# Side-chain substitutions in a minibinder against an archaeal nucleoside diphosphate kinase

The starting design was a 68-residue minibinder that laid two helices against nucleoside diphosphate kinase from an unclassified Candidatus Bathyarchaeota. All structures and outcomes here are computed predictions, and real binding may differ.

Target: MTEKTLLLIKPEGVIRGLIGKVIARLERKGLNISAIKLLKMSKSQSEALYSIHKTKEFFPKLIDHMTSSPIIAMVIEGPKVVSIIRAMIGATDPQDAAPGTIRAEFALNKTQNIVHASDSSKNATREIYIFFNQEEIISYEKPTEIEFLIGKIKEK

Starting design: QRRISEADAFEARIMIEILERNIRREERVLARLERDGSRRARRDARRQRAYIEQARELAREYQEMLRQ

This is the structural model for those sequences.
Amino acid sequence: MTEKTLLLIKPEGVIRGLIGKVIARLERKGLNISAIKLLKMSKSQSEALYSIHKTKEFFPKLIDHMTSSPIIAMVIEGPKVVSIIRAMIGATDPQDAAPGTIRAEFALNKTQNIVHASDSSKNATREIYIFFNQEEIISYEKPTEIEFLIGKIKEK
Amino acid sequence: QRRISEADAFEARIMIEILERNIRREERVLARLERDGSRRARRDARRQRAYIEQARELAREYQEMLRQ
Repeated sequence: MTEKTLLLIKPEGVIRGLIGKVIARLERKGLNISAIKLLKMSKSQSEALYSIHKTKEFFPKLIDHMTSSPIIAMVIEGPKVVSIIRAMIGATDPQDAAPGTIRAEFALNKTQNIVHASDSSKNATREIYIFFNQEEIISYEKPTEIEFLIGKIKEK
Repeated sequence: QRRISEADAFEARIMIEILERNIRREERVLARLERDGSRRARRDARRQRAYIEQARELAREYQEMLRQ
């Protein structure tokens, strides 16, 4: 059984034409994209996603930003995928993001940092429910490559 | 007795609404699959039931959180 996580390309990432660049990183890593769609977030989806910030002064502006134009939402599957995706995207502040991460390469500031990724398996489950129905999530295998990457080849 | 934060209560209320809406939609899908009865539909129905059960469990956790 493989782990799932949510990955969003935020409005600024979509508008800047970074969809393909993000997807290419996922595919080069050998991860499965089990769901993908272009959508404009509803207010309730945005508030649910960022509920931890409800009491912050910036919350209304964050909600306005995330609902302002389309995003790409994705479910990504793979072994330890929550931590793999978090490492791939880099620190929230791009000035602190390690070289080679998505945020180090493309983001200019903390507020418009291109992507959102779930920070735990529990939050991944919650966040996937915000955006996806069961029939939109399609599990598939790349038997040769996936078997090696997720350790399904039997060993001693 | 535990006090929950304003942010936790907000999350719980909005997630309950989302989860219950999802469950209603997914139950309609399940009913269609059960009426179909084909081999593929029965396989899909098993996945659908598991998804609904997980969503109900999560909704119940949020409901308990609000009762505290």

The early turns of binder helix 1 rested on the target between S44 and T55, with binder E11 also reaching target R126. Later turns ran past target Y129 and I130 to the N133–E135 stretch. Helix 2 lay against target Y129 and Q134.

## Trial 1: A7→E and N22→R

Together, A7→E and N22→R were predicted to improve binding. In helix 1, E7 kept alanine's contact with target I52 and added packing and a hydrogen bond to target T55. N22 had bonded to the backbone of target Y129, and the longer arginine, rich in hydrogen-bond donors, also reached the I130 backbone and N133. Binder R25 exchanged its bond to target N133 for a salt bridge with E135. Both substitutions were carried forward in the best design so far.

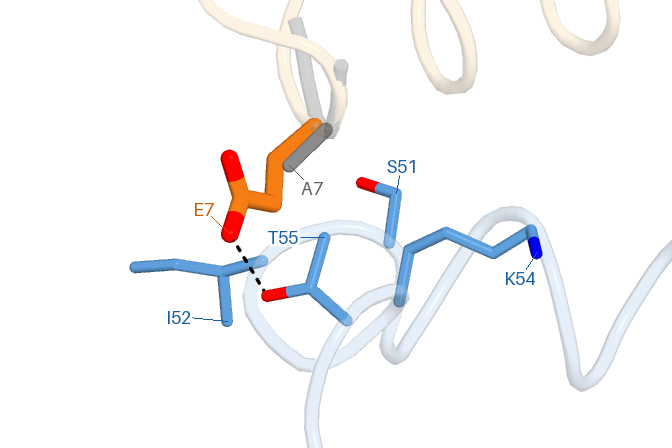
A7→E beside target S51, I52, K54 and T55, with the old side chain gray, the new one orange and target residues blue. These views use one predicted model apiece and draw its polar contacts as dashes; the text follows the consensus of the predictions, so the two can differ.

## Trial 2: E11→P and Y51→F

With E11→P and Y51→F, computed binding fell sharply. E11 had made a hydrogen bond to target S51 and a salt bridge with R126. Proline kept only packing on S51, and it tends to distort helices. In helix 2, F51 retained tyrosine's packing but, lacking the hydroxyl, lost the bond to the target F132 backbone. Either change could have been responsible.

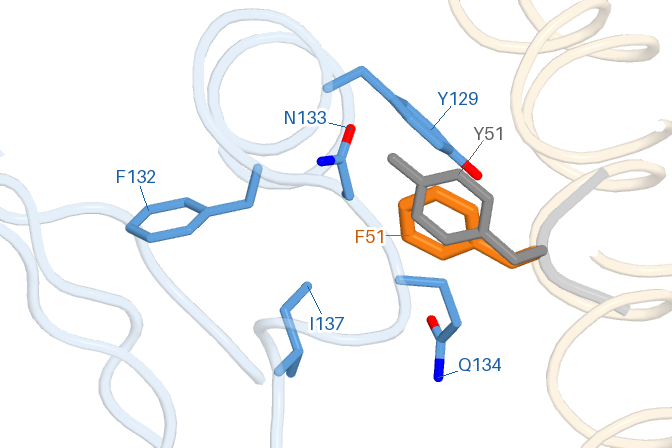
Y51→F near target Y129, F132, N133, Q134 and I137.

## Trial 3: I18→F

I18→F was computed to be unfavorable. Isoleucine in helix 1 had touched target I130, whereas the ring also reached S44, Q45 and A48. Binder F10 meanwhile lost contact with target F59, so the added bulk may have shifted the helix.

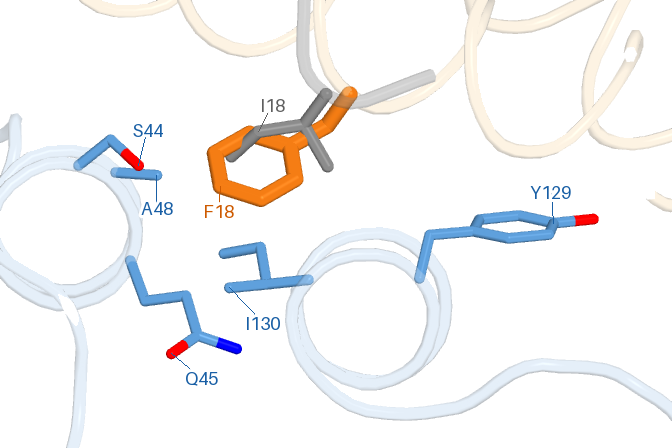
I18→F among target S44, Q45, A48, Y129 and I130.

## Trial 4: F10→E and R47→H

The variant carrying F10→E and R47→H ranked far lower. F10 had covered target E47, S51, K54 and F59, while glutamate engaged only K54, forming a salt bridge. Position 47 in helix 2 merely grazed the target with either side chain. The lost aromatic packing seemed the likelier cause, although neither substitution was tested alone.

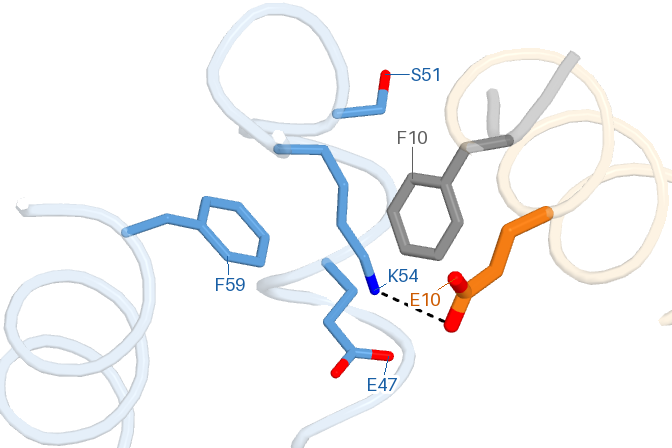
F10→E facing target E47, S51, K54 and F59.

## Trial 5: E7→A

Reverting E7→A left predicted binding about unchanged. Alanine still touched target I52 but gave up the packing and hydrogen bond with T55. Those contacts evidently added little, which pointed to R22 as the main source of the gain in trial 1. E7 stayed in the best design so far.

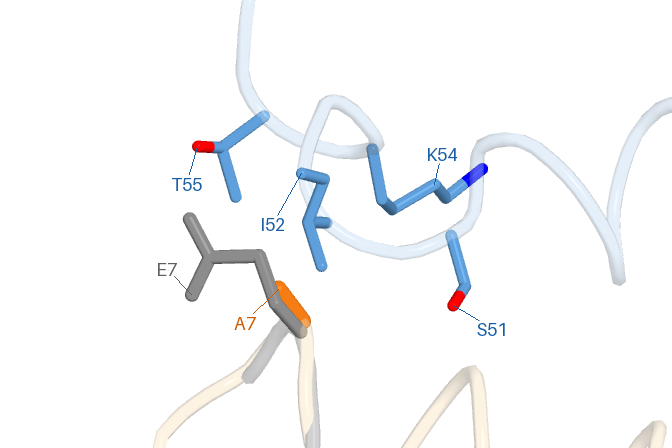
E7→A beside target S51, I52, K54 and T55.

## Trial 6: I14→L

I14→L made no appreciable difference to computed binding. Leucine lost contact with target S44 but still lay on E47 and A48, suggesting that this helix 1 site accepted either aliphatic shape. I14 was retained.

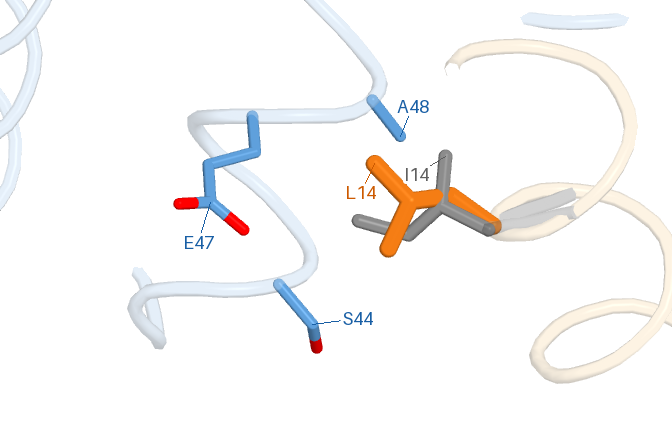
I14→L against target S44, E47 and A48.

## Trial 7: E7→A and R22→K

Combining E7→A with R22→K gave about the same rank. A7 again lacked the contacts with target T55. Lysine lost arginine's bond to the target I130 backbone but kept those to the Y129 backbone and N133, and packed on Y129. Since E7→A alone had been neutral, another long, positively charged donor appeared to serve at position 22. Neither substitution was kept.

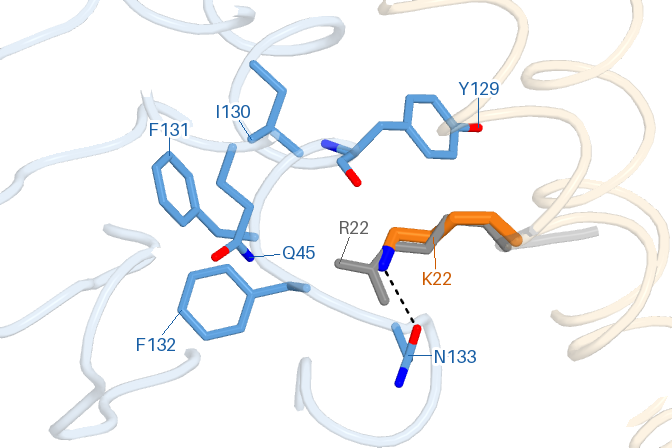
R22→K near target Q45, Y129, I130, F131, F132 and N133.

## Trial 8: L19→R

L19→R was predicted to impair binding severely. Leucine in helix 1 had packed against target Y129. The variant could not be placed reliably on the target, so its contacts were unknown. A long, charged side chain was plausibly hard to accommodate at this hydrophobic contact.

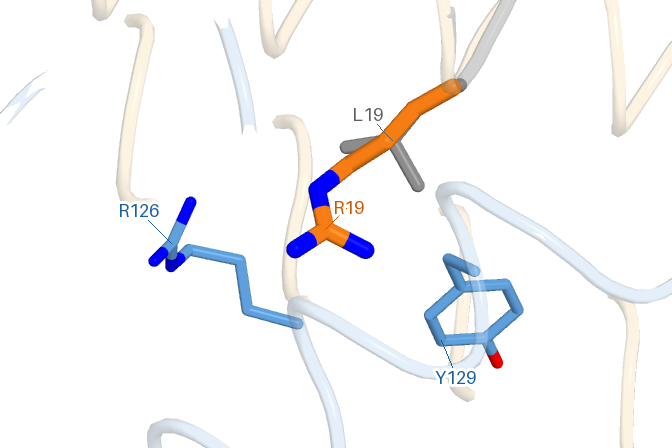
L19→R laid onto the earlier design's pose, with target R126 and Y129.

## Trial 9: L58→F

Computed binding went down with L58→F. In helix 2, leucine had rested on target Y129, and phenylalanine extended to K122 and T125 as well. Binder Y51 lost its packing on target N133, so the ring may have displaced the helix despite its broader contact.

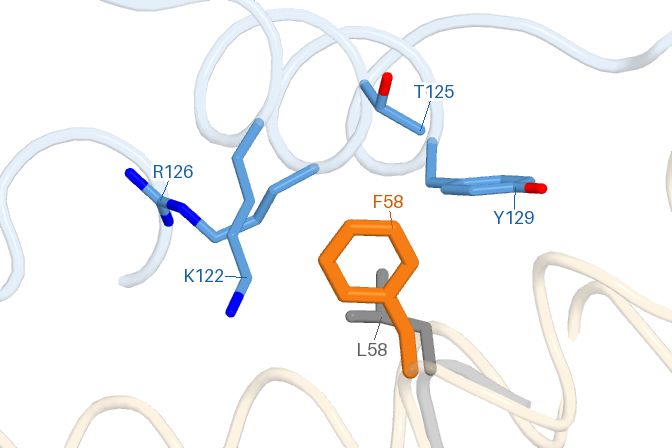
L58→F near target K122, T125, R126 and Y129.

## Trial 10: R22→N and V29→A

R22→N with V29→A reduced predicted binding. The shorter asparagine held the target Y129 backbone but no longer bonded to I130 or N133. Position 29 in helix 1 only brushed target E135 before and after. The result fitted a need for reach at position 22, though an effect of A29 could not be excluded.

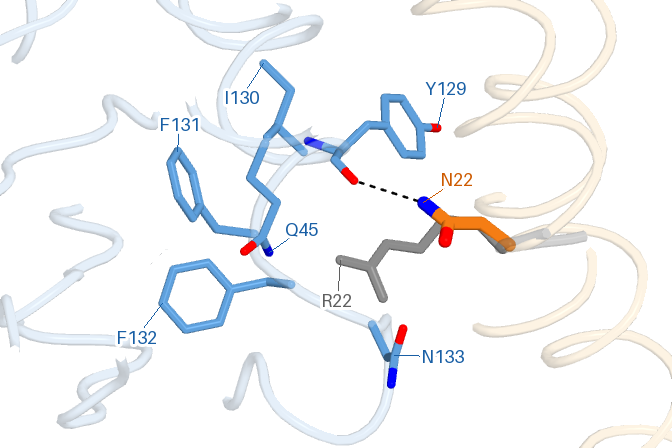
R22→N near target Q45, Y129, I130, F131, F132 and N133.

## Trial 11: E11→F and R22→N

The pair E11→F and R22→N was computed to be strongly unfavorable. F11 packed on target A48, S51, R126 and I130 but could not replace glutamate's hydrogen bond to S51 or salt bridge with R126. N22 bonded only to target N133. The drop exceeded that in trial 10, which also included N22, suggesting that the polar contacts of E11 mattered.

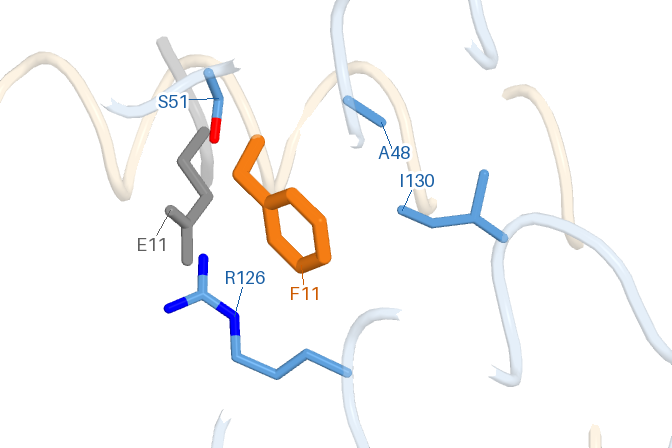
E11→F among target A48, S51, R126 and I130.

## Trial 12: E26→Q and R43→Y

Predicted binding was greatly reduced by E26→Q and R43→Y. In helix 1, E26 had packed on target N133 and bonded to the Q134 backbone, though close to the like charge of E135. Glutamine removed the repulsion but lost those contacts, and binder R25 and Q48 lost packing nearby. Position 43 had no consistent target contact with either residue, so any effect of Y43 was probably indirect.

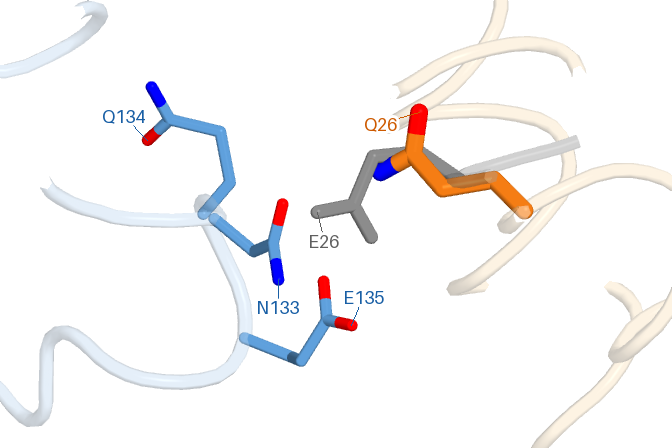
E26→Q beside target N133, Q134 and E135.

## Trial 13: L58→V

The L58→V variant ranked lower. The shorter valine scarcely reached target Y129, and binder Q54 lost its packing on that ring too. Taken with trial 9, this suggested that leucine's intermediate size suited the position.

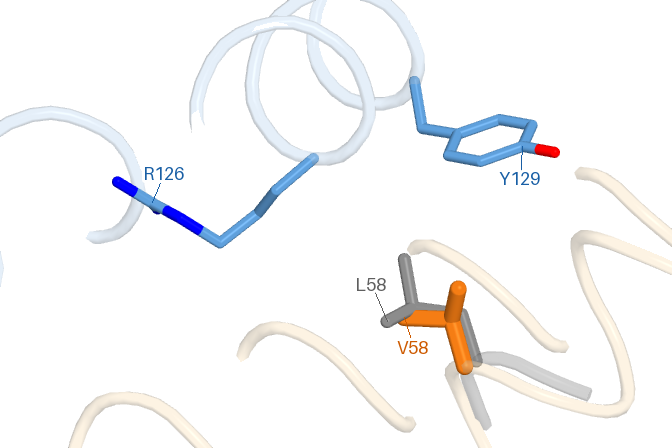
L58→V near target R126 and Y129.

## Trial 14: R22→L and E26→L

Introducing R22→L and E26→L sent computed binding steeply down. L22 lay on target Y129 and N133 without arginine's hydrogen bonds, and L26 lost the bond to the Q134 backbone. The salt bridge from binder R25 to target E135 also disappeared. Nonpolar side chains seemed poorly matched to this stretch of exposed backbone and polar groups.

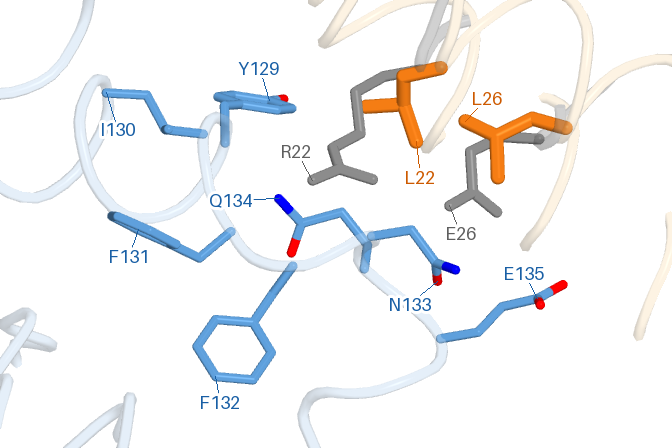
R22→L and E26→L along target Y129, I130 and F131 through E135.

## Trial 15: R47→Y and A55→V

R47→Y and A55→V together were predicted to impair binding greatly. Y47 lost arginine's marginal contacts with target Q134 and K156. V55 still packed on target Y129, but the backbones of binder residues 51 and 55 no longer bonded to it. The branched valine may have kept helix 2 from approaching closely, although it was not tested separately.

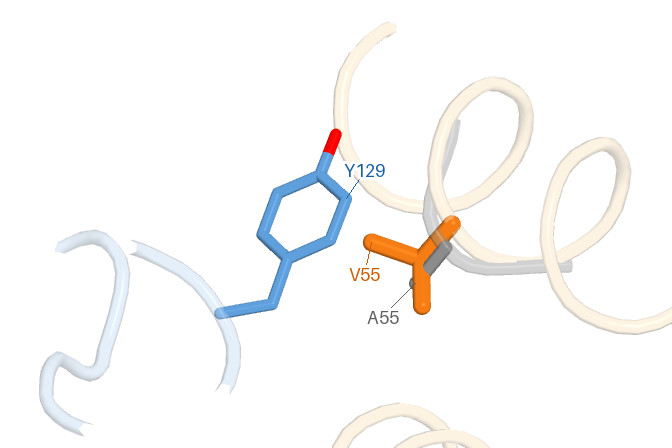
A55→V against target Y129.

## Trial 16: I18→F and R43→N

Pairing I18→F with R43→N lowered the rank. F18 again spread from target I130 to S44, Q45 and A48, and binder F10 again lost target F59. Position 43 still had no stable target contact. The resemblance to trial 3 suggested that F18 accounted for the decline.

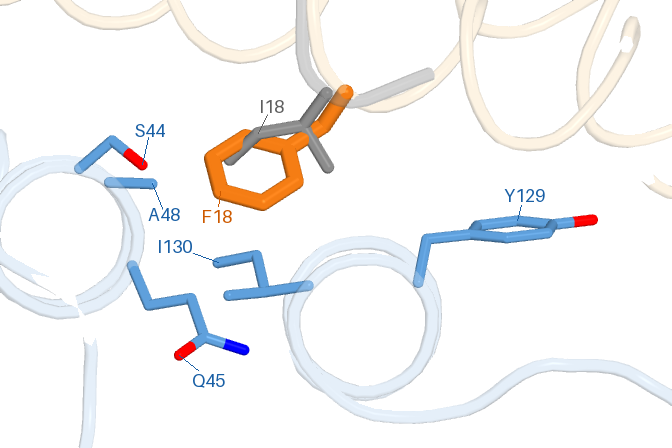
I18→F among target S44, Q45, A48, Y129 and I130.

## Trial 17: L19→M

For L19→M, predicted binding was reduced. Both side chains packed on target Y129, and the small contact shifts around target N133 did not clearly explain the result. Leucine's compact, less flexible shape may simply have fitted better.

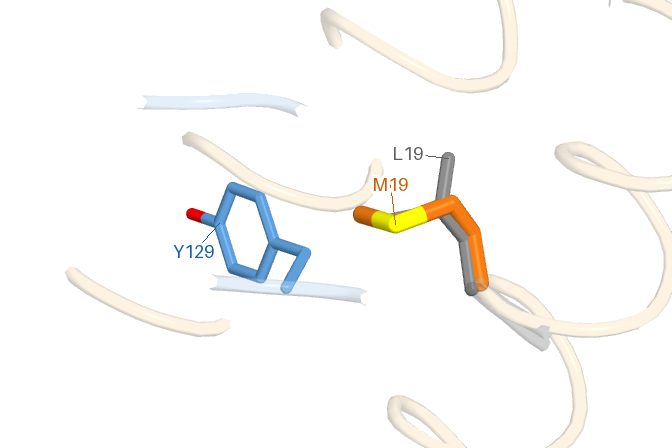
L19→M against target Y129.

## Trial 18: I14→F and R25→Q

I14→F combined with R25→Q was computed to be unfavorable. F14 touched target S44, E47 and A48, as isoleucine had. Q25 lost arginine's packing on target N133 and its salt bridge with E135. The missing charge pair offered one explanation, but crowding by the ring remained possible.

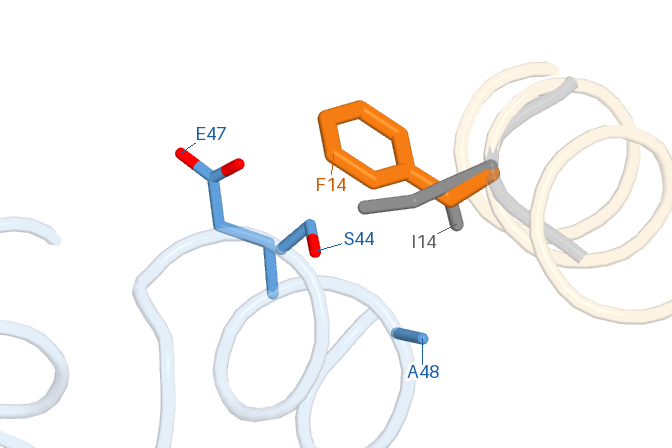
I14→F against target S44, E47 and A48.

## Trial 19: E26→N

Computed binding went up with E26→N. Asparagine kept the bond to the target Q134 backbone, added one to N133 and removed the negative charge beside E135. Binder R22 gained a bond to the target F131 backbone and R47 settled on Q134, although L58 lost contact with Y129. Glutamine had not made these position 26 bonds in trial 12, so asparagine's shorter length probably mattered along with its neutrality. N26 was kept.

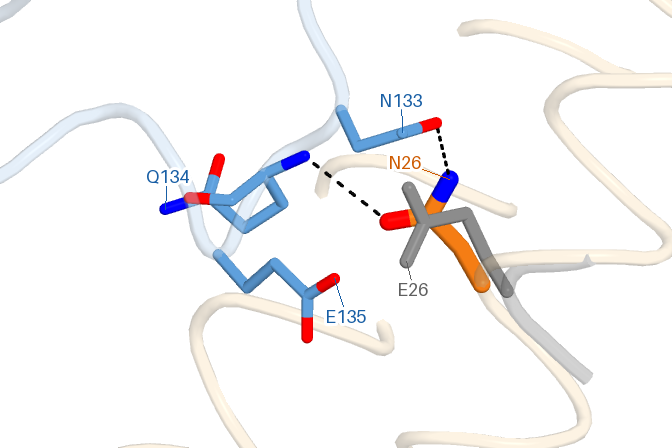
E26→N beside target N133, Q134 and E135.

## The design with A7→E, N22→R and E26→N

The best design overall carried these three substitutions. It ranked far higher than the start, and its interface was predicted with confidence.

Final design: QRRISEEDAFEARIMIEILERRIRRNERVLARLERDGSRRARRDARRQRAYIEQARELAREYQEMLRQ

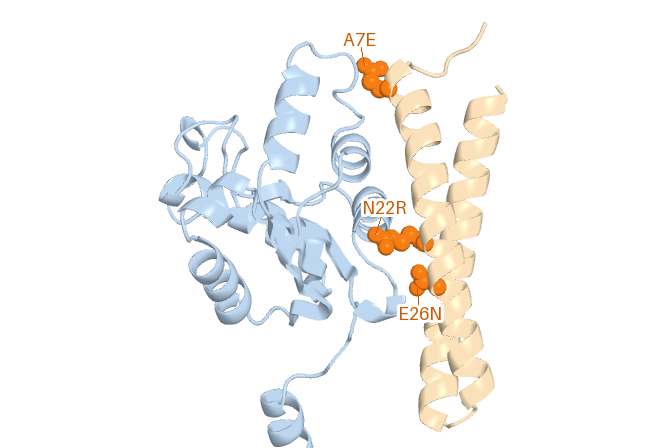
The final complex, with the target pale blue, the binder pale orange and the side chains that differ from the start as orange spheres.

## Side chains suited to this target

Along target Y129–E135, the predictions favored hydrogen-bonding groups of the right length: arginine or lysine at binder position 22 and a short, neutral asparagine at 26. Paired substitutions also supported, less directly, R25 opposite target E135 and the Y51 hydroxyl at the target F132 backbone.

Around target Y129 and I130, they favored aliphatic side chains of matched size: isoleucine at 18, leucine at 19 and 58, and probably a small alanine at 55. Toward the start of helix 1, the evidence pointed to aromatic F10 and to acidic E11 against target S51 and R126, although each was changed only in pairs. Position 7 accepted alanine or glutamate, and position 14 isoleucine or leucine.

The predictions argued against arginine or methionine at 19, phenylalanine at 18 or 58, valine at 58, paired leucines at 22 and 26, and an acidic side chain at 26 beside target E135. Touching more of the target was not enough to improve predicted binding, which appeared to depend on close fit and well-placed polar groups.